# Mutating a minibinder against a Mesorhizobium RNA-binding protein

Let's begin with a glutamine. It sits on a helix of our target, an RNA-binding protein from Mesorhizobium, and hydrogen-bonds to the backbone of a loop in our 73-residue minibinder.

Here is the target: MPLQRYSGVFEPADLDLLQRVFDQLCNERRLAPKDKEQREELAEEIVGVFRNGITDEADLLHALSKRRRAQRGHVVGKP

And here is the starting binder: SEEVRRRSQRRVRRRHRRVVRSARRLDPELGREVDRFLTAQSRLMARLASPELAIAVVRALLAELERELAAMA

Predicted structure:
């Protein structure tokens, strides 16, 4: 197999975990099914953090709460 | 909502085809393996309850594979 190094496999437990995190953060941020762009952005954030090595559910929620605050931009703003 | 999902899926499918083409240029057997792998993973991930999450996971797989193929070239 020439591609022995690609890390393209998600285990079923990983998918279940990602779904739970996504649902909780959508609820916290009040993202309804109609908020497609914001939901898409959130999904990308979650998967990105997971792929960077944060794979524990509580750690993901903690990290993404901080990223959500920074992503709002208007409160932390510019120095 | 259905329109946003269709647009994202079309972009994912285009990227899928591009990745397979890149793999096939290196080795035709590799191109077939990558296509089979991405197709199977996309089907598995389409079972996620949230289509936004499913698309994000597939896009992450595509990005990883693109990086590995570039390192091989």
């Amino acid at each position: 197999m020439p591609l022995q190094r690609y890390s393209g496999v998600f285990e079923p437990a990983d998918l279940d975990l990602l779904q739970r995190v996504f649902d909780q953060l959508c609820n916290e941020r009040r993202l309804a099914p109609k908020d497609k762009e914001q939901r898409e952005e959130l999904a990308e954030e979650i998967v990105g953090v997971f792929r960077n090595g944060i794979t524990d559910e509580a750690d993901l929620l903690h990290a993404l709460s901080k990223r959500r605050r920074a992503q709002r931009g208007h409160v932390v703003g510019k120095p | 909502s259905e329109e946003v999902r269709r647009r994202s899926q079309r972009r994912v499918r285009r990227r899928h085809r591009r990745v397979v083409r890149s793999a096939r240029r290196l080795d035709p057997e590799l191109g077939r393996e990558v296509d089979r792998f991405l197709t199977a993973q996309s089907r598995l991930m389409a079972r996620l309850a949230s289509p936004e999450l499913a698309i994000a996971v597939v896009r992450a797989l595509l990005a990883e594979l693109e990086r590995e193929l570039a390192a091989m070239a």

Every structure and change in binding I describe is computed, not measured. Each design puts one mutation into the parent sequence, meaning the best so far.

## E2D

Glu2, in the binder's first helix, has no lasting contact with the target, and we shorten it to aspartate. There is reason to expect that E2D makes binding stronger, so it enters the parent sequence. Asp2 has no stable partner either, and binder Leu61 loses touch with target Phe10. The contacts don't explain this gain.

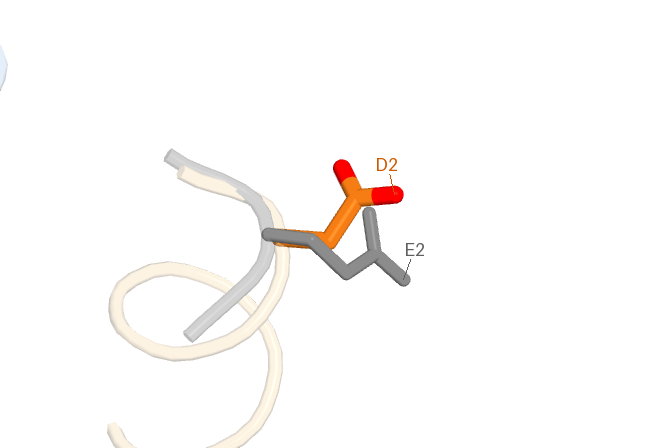
E2D, with the old side chain gray and the new one orange; target residues, blue in the other close-ups, are too distant to appear. These views use one predicted model apiece and draw its polar contacts as dashes; the text follows the consensus of the predictions, so the two can differ.

## L53F

Now to helix 3, where binder Leu53, lying against target Leu18, Gln19 and Phe22, becomes phenylalanine. According to the prediction, this design binds far worse than the parent sequence. The ring keeps those neighbours and adds target Ala43 and Val47, while binder Glu52 comes off target Glu40. Probably the ring crowds a space that leucine already fills. We keep leucine.

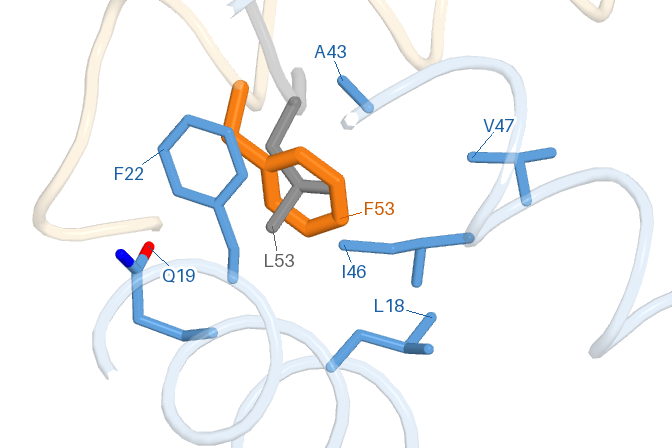
L53F among target Leu18, Gln19, Phe22, Ala43, Ile46 and Val47.

## E68Q

Farther along that helix, Glu68 rests on target Tyr6, and glutamine removes its charge. After E68Q, the predicted affinity is about the same, and the parent sequence stands. Gln68 only grazes target Leu3, Arg5 and Tyr6, so neither the charge nor close packing seems essential here.

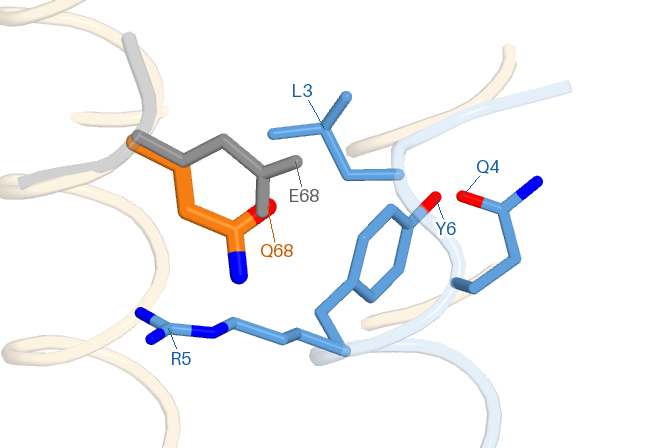
E68Q beside target Leu3, Gln4, Arg5 and Tyr6.

## S1E

The binder's first residue, Ser1, touches target Lys36, and we make it glutamate. With S1E, the binder's modelled hold on the target loosens, so serine stays. Glu1 still touches Lys36 but forms no salt bridge. Perhaps a chain end is too mobile to hold a charge pair, though the contacts leave the loss unexplained.

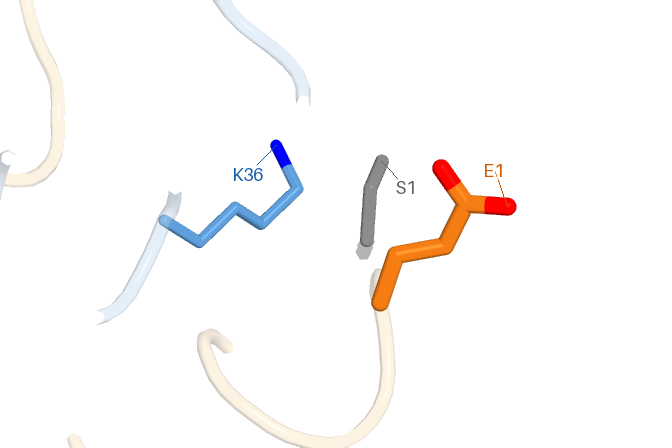
S1E next to target Lys36.

## A56L

Binder Ala56, in helix 3, faces target Ala43, Glu44 and Val47. Suppose it becomes leucine. Per the model, binding moves sharply downward from the parent sequence, and we drop the mutation. Leu56 retains only Ala43, and the salt bridge from binder Arg59 to target Glu44 disappears. I infer that the extra bulk props the helices apart.

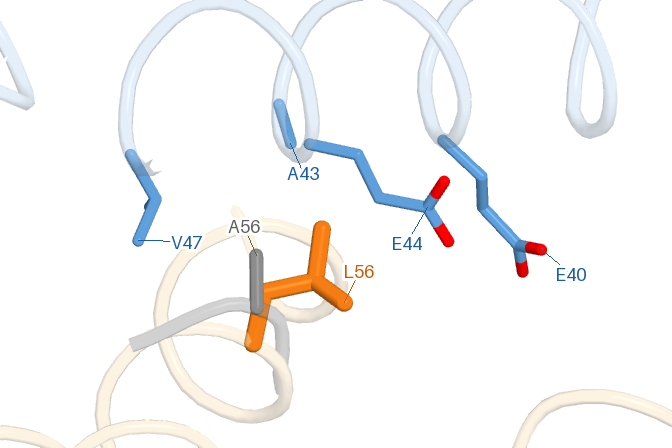
A56L with target Glu40, Ala43, Glu44 and Val47.

## E52Q

One turn earlier, binder Glu52 lies against target Arg39 and Glu40, forming a salt bridge with the arginine. We substitute glutamine. Against the target, this form is predicted to perform worse than the parent sequence, which we retain. Gln52 keeps both neighbours but loses the bridge. Since the shapes are so similar, the charge probably matters.

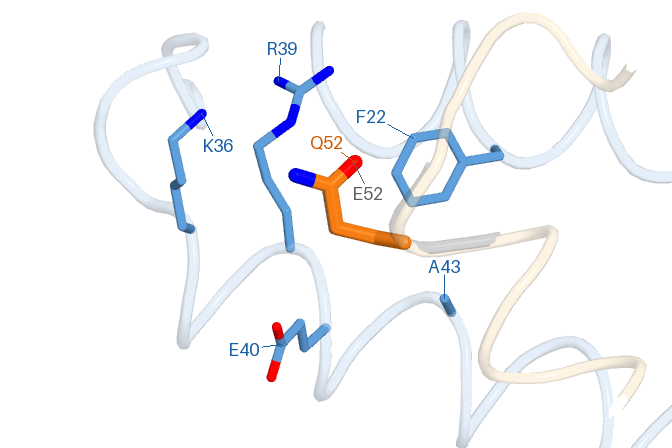
E52Q amid target Phe22, Lys36, Arg39, Glu40 and Ala43.

## E64Y

Glu64, also in helix 3, touches target Gly8 and pairs with target Arg51. Here it becomes tyrosine. We can expect E64Y to make binding neither much stronger nor much weaker, and it isn't carried forward. Tyr64 trades those partners for target Tyr6. Either the aromatic contact compensates, or this salt bridge contributes little.

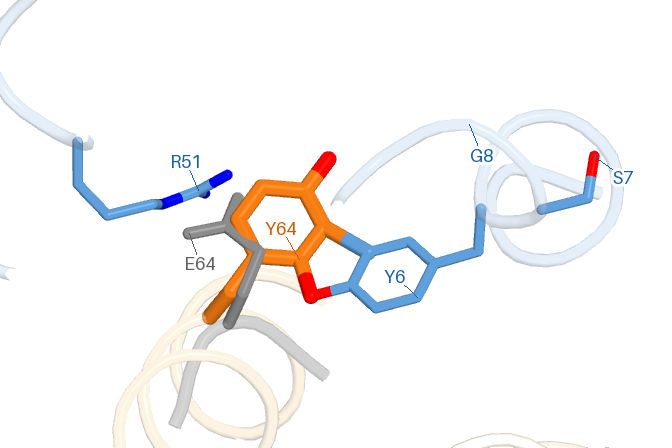
E64Y near target Tyr6, Ser7, Gly8 and Arg51.

## E52D

Return to binder Glu52, with its bridge to target Arg39, and shorten it to aspartate. The prediction has this design binding worse than the parent sequence, so glutamate remains. Asp52 keeps the bridge and meets target Phe22, but its charge lies near the negative target Glu40. Binder Ala49 also loses its backbone hydrogen bond to target Gln19. Taken with E52Q, this suggests the position needs both charge and reach.

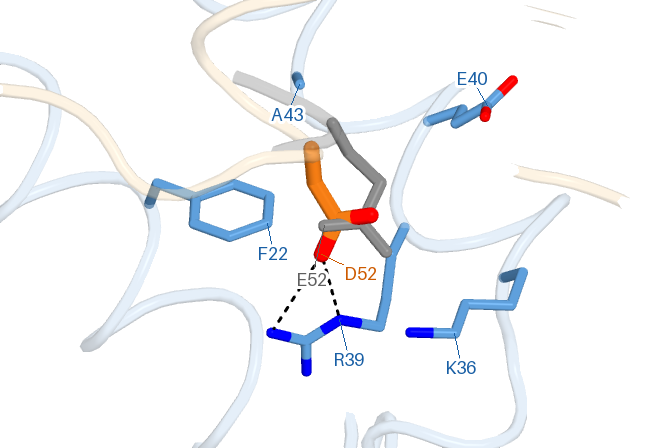
E52D amid target Phe22, Lys36, Arg39, Glu40 and Ala43.

## L48I

In the loop before helix 3, binder Leu48 leans on target Leu15, and we swap in isoleucine. After L48I, the computed affinity is lower, and we keep leucine. Ile48 still meets Leu15, while contacts shift elsewhere, binder Leu61 leaving target Gly8, for example. Branching nearer the backbone may strain the loop, but the contacts offer no clear cause.

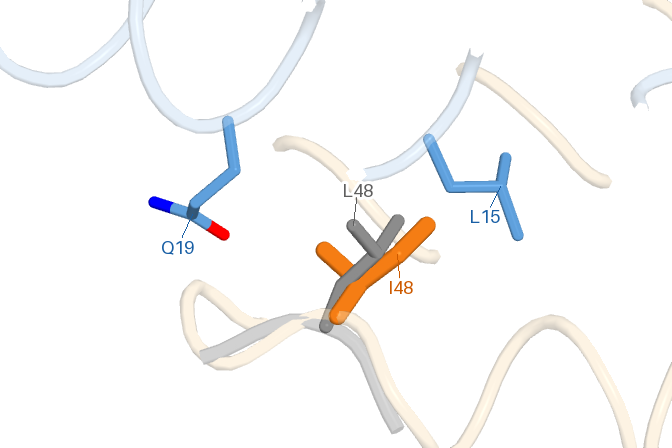
L48I alongside target Leu15 and Gln19.

## R67Y

Arg67, in helix 3, sits near another positive charge, target Arg51. We replace it with tyrosine. With R67Y, the predicted hold is essentially unchanged, and so is the parent sequence. Tyr67 finds no regular partner on the target. Any repulsion we removed was presumably mild.

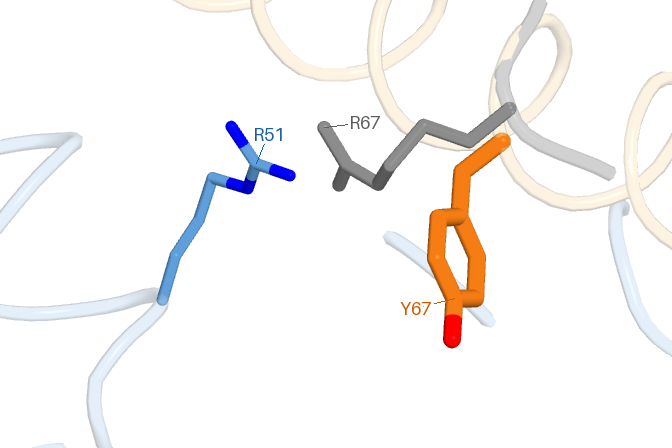
R67Y near target Arg51.

## A56Y

Back at binder Ala56, against target Ala43, Glu44 and Val47, we try tyrosine. Per the model, binding falls far below that of the parent sequence, so alanine stays. Tyr56 reaches target Phe22, Arg39, Glu40 and Ala43, but binder Arg59 again loses its bridge to target Glu44. Both larger residues break the same bridge, which suggests there is room only for something small.

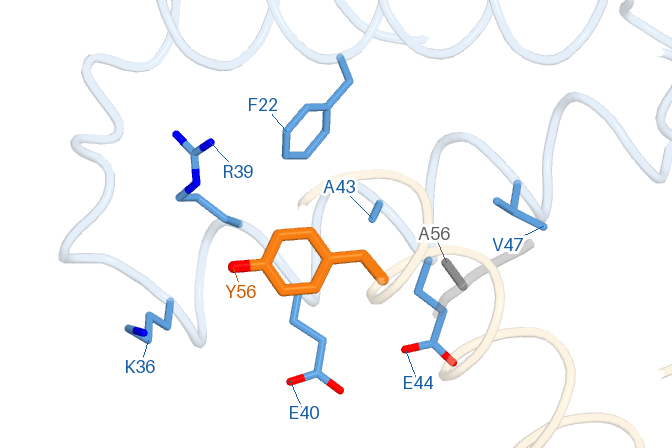
A56Y with target Phe22, Arg39, Glu40, Ala43, Glu44 and their neighbours.

## R5V

Binder Arg5, in helix 1, makes no persistent contact with the target, and it becomes valine. The R5V form is predicted to perform better than the parent sequence, and we carry it forward. Val5 now rests against target Lys36. Valine can probably use the lysine's hydrocarbon stem without bringing a positive charge near its tip.

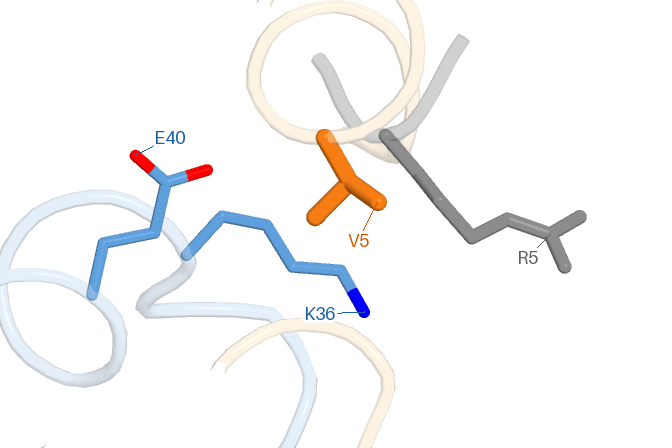
R5V beside target Lys36 and Glu40.

## M45A

In helix 2, binder Met45 contacts target Phe10 and Leu15, and we trim it to alanine. There is reason to expect stronger binding, so M45A joins E2D and R5V. Ala45 only brushes Leu15, but look nearby. Binder Gln41 gains a hydrogen bond to the backbone of Phe10, while binder Leu53 and Val57 pick up target Ala43 and Leu15, respectively. Removing bulk apparently lets the surfaces settle together.

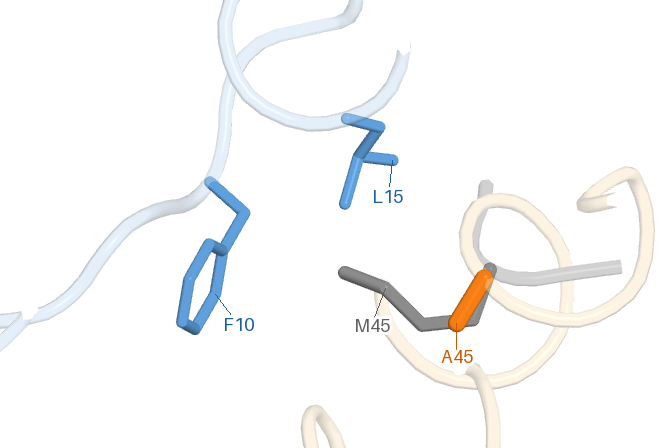
M45A with target Phe10 and Leu15.

## V34I

Earlier in helix 2, Val34 touches target Leu3, and isoleucine adds a carbon. According to the prediction, this design binds much like the parent sequence, so valine stays. Ile34 meets the same leucine, and the added carbon seems to find nothing new.

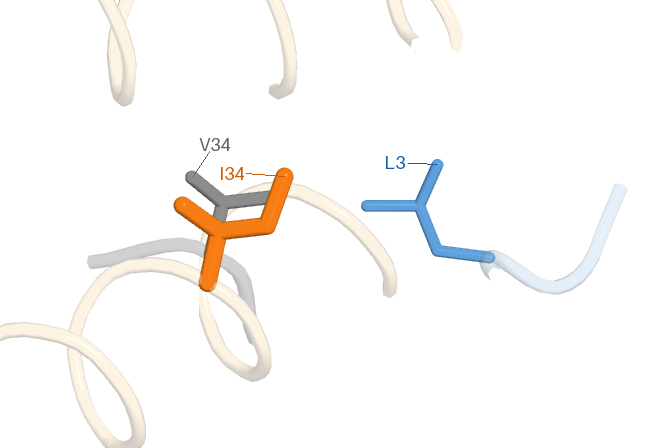
V34I next to target Leu3.

## E68K

Binder Glu68 now only skims target Arg5, Tyr6 and Ser7, and lysine reverses its charge. After E68K, the computed affinity is about the same, and we leave the mutation behind. Lys68 lies against Tyr6. With negative, neutral and positive residues faring alike, this position looks indifferent to charge.

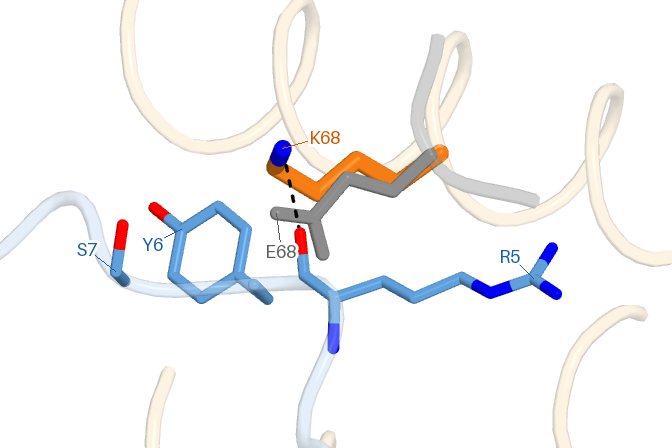
E68K near target Arg5, Tyr6 and Ser7.

## A49S

Binder Ala49, in the loop, hydrogen-bonds through its backbone to target Gln19, our opening glutamine. We make it serine. With A49S, the modelled hold is effectively unchanged, and we keep alanine. Ser49 preserves the backbone bond and adds a side-chain bond to Gln19, which may merely replace one to water.

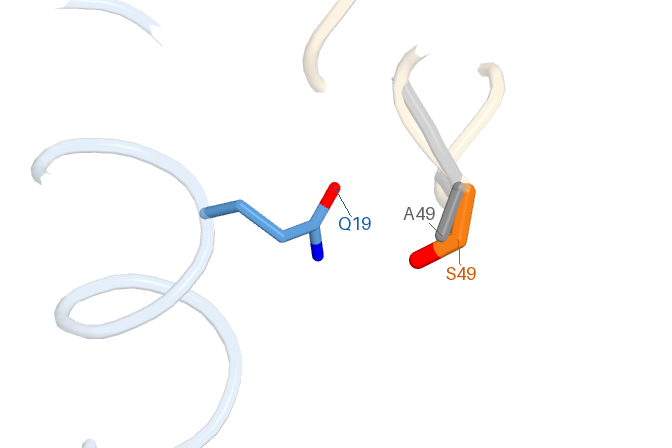
A49S beside target Gln19.

## E2D, R5V and M45A together

The best design carries these three mutations. It is predicted to bind far better than the start, and its interface is modelled with confidence.

Here is its sequence: SDEVVRRSQRRVRRRHRRVVRSARRLDPELGREVDRFLTAQSRLAARLASPELAIAVVRALLAELERELAAMA

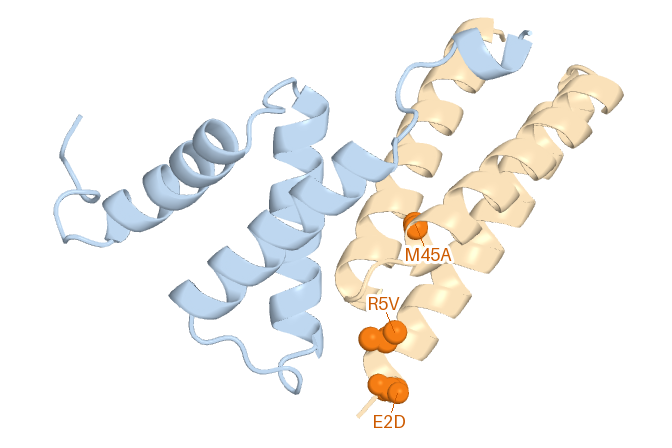
The final complex, with the target pale blue, the binder pale orange, and the E2D, R5V and M45A side chains as orange spheres.

So what does this target want? The predictions favor a hydrophobic core of moderate bulk: binder Leu48 on target Leu15, Leu53 against target Leu18 and Phe22, and small residues at binder positions 45 and 56. Binder Phe37, Leu44, Val57, Leu61 and Leu65 extend that surface, though we never varied them.

Around the core, they favor a binder loop hydrogen-bonded to target Gln19, glutamate at binder position 52 for target Lys36 and Arg39, and valine at binder position 5, apparently with the bridge from binder Arg59 to target Glu44 intact. They also favor binder Asp2, for no visible reason.

They disfavor extra bulk at binder positions 53 and 56, a neutral or shorter residue at 52, isoleucine at 48 and glutamate at 1. Binder positions 34, 49, 64, 67 and 68 tolerate what we tried. Above all, the predictions favor side chains that fit, even over those that touch more of the target.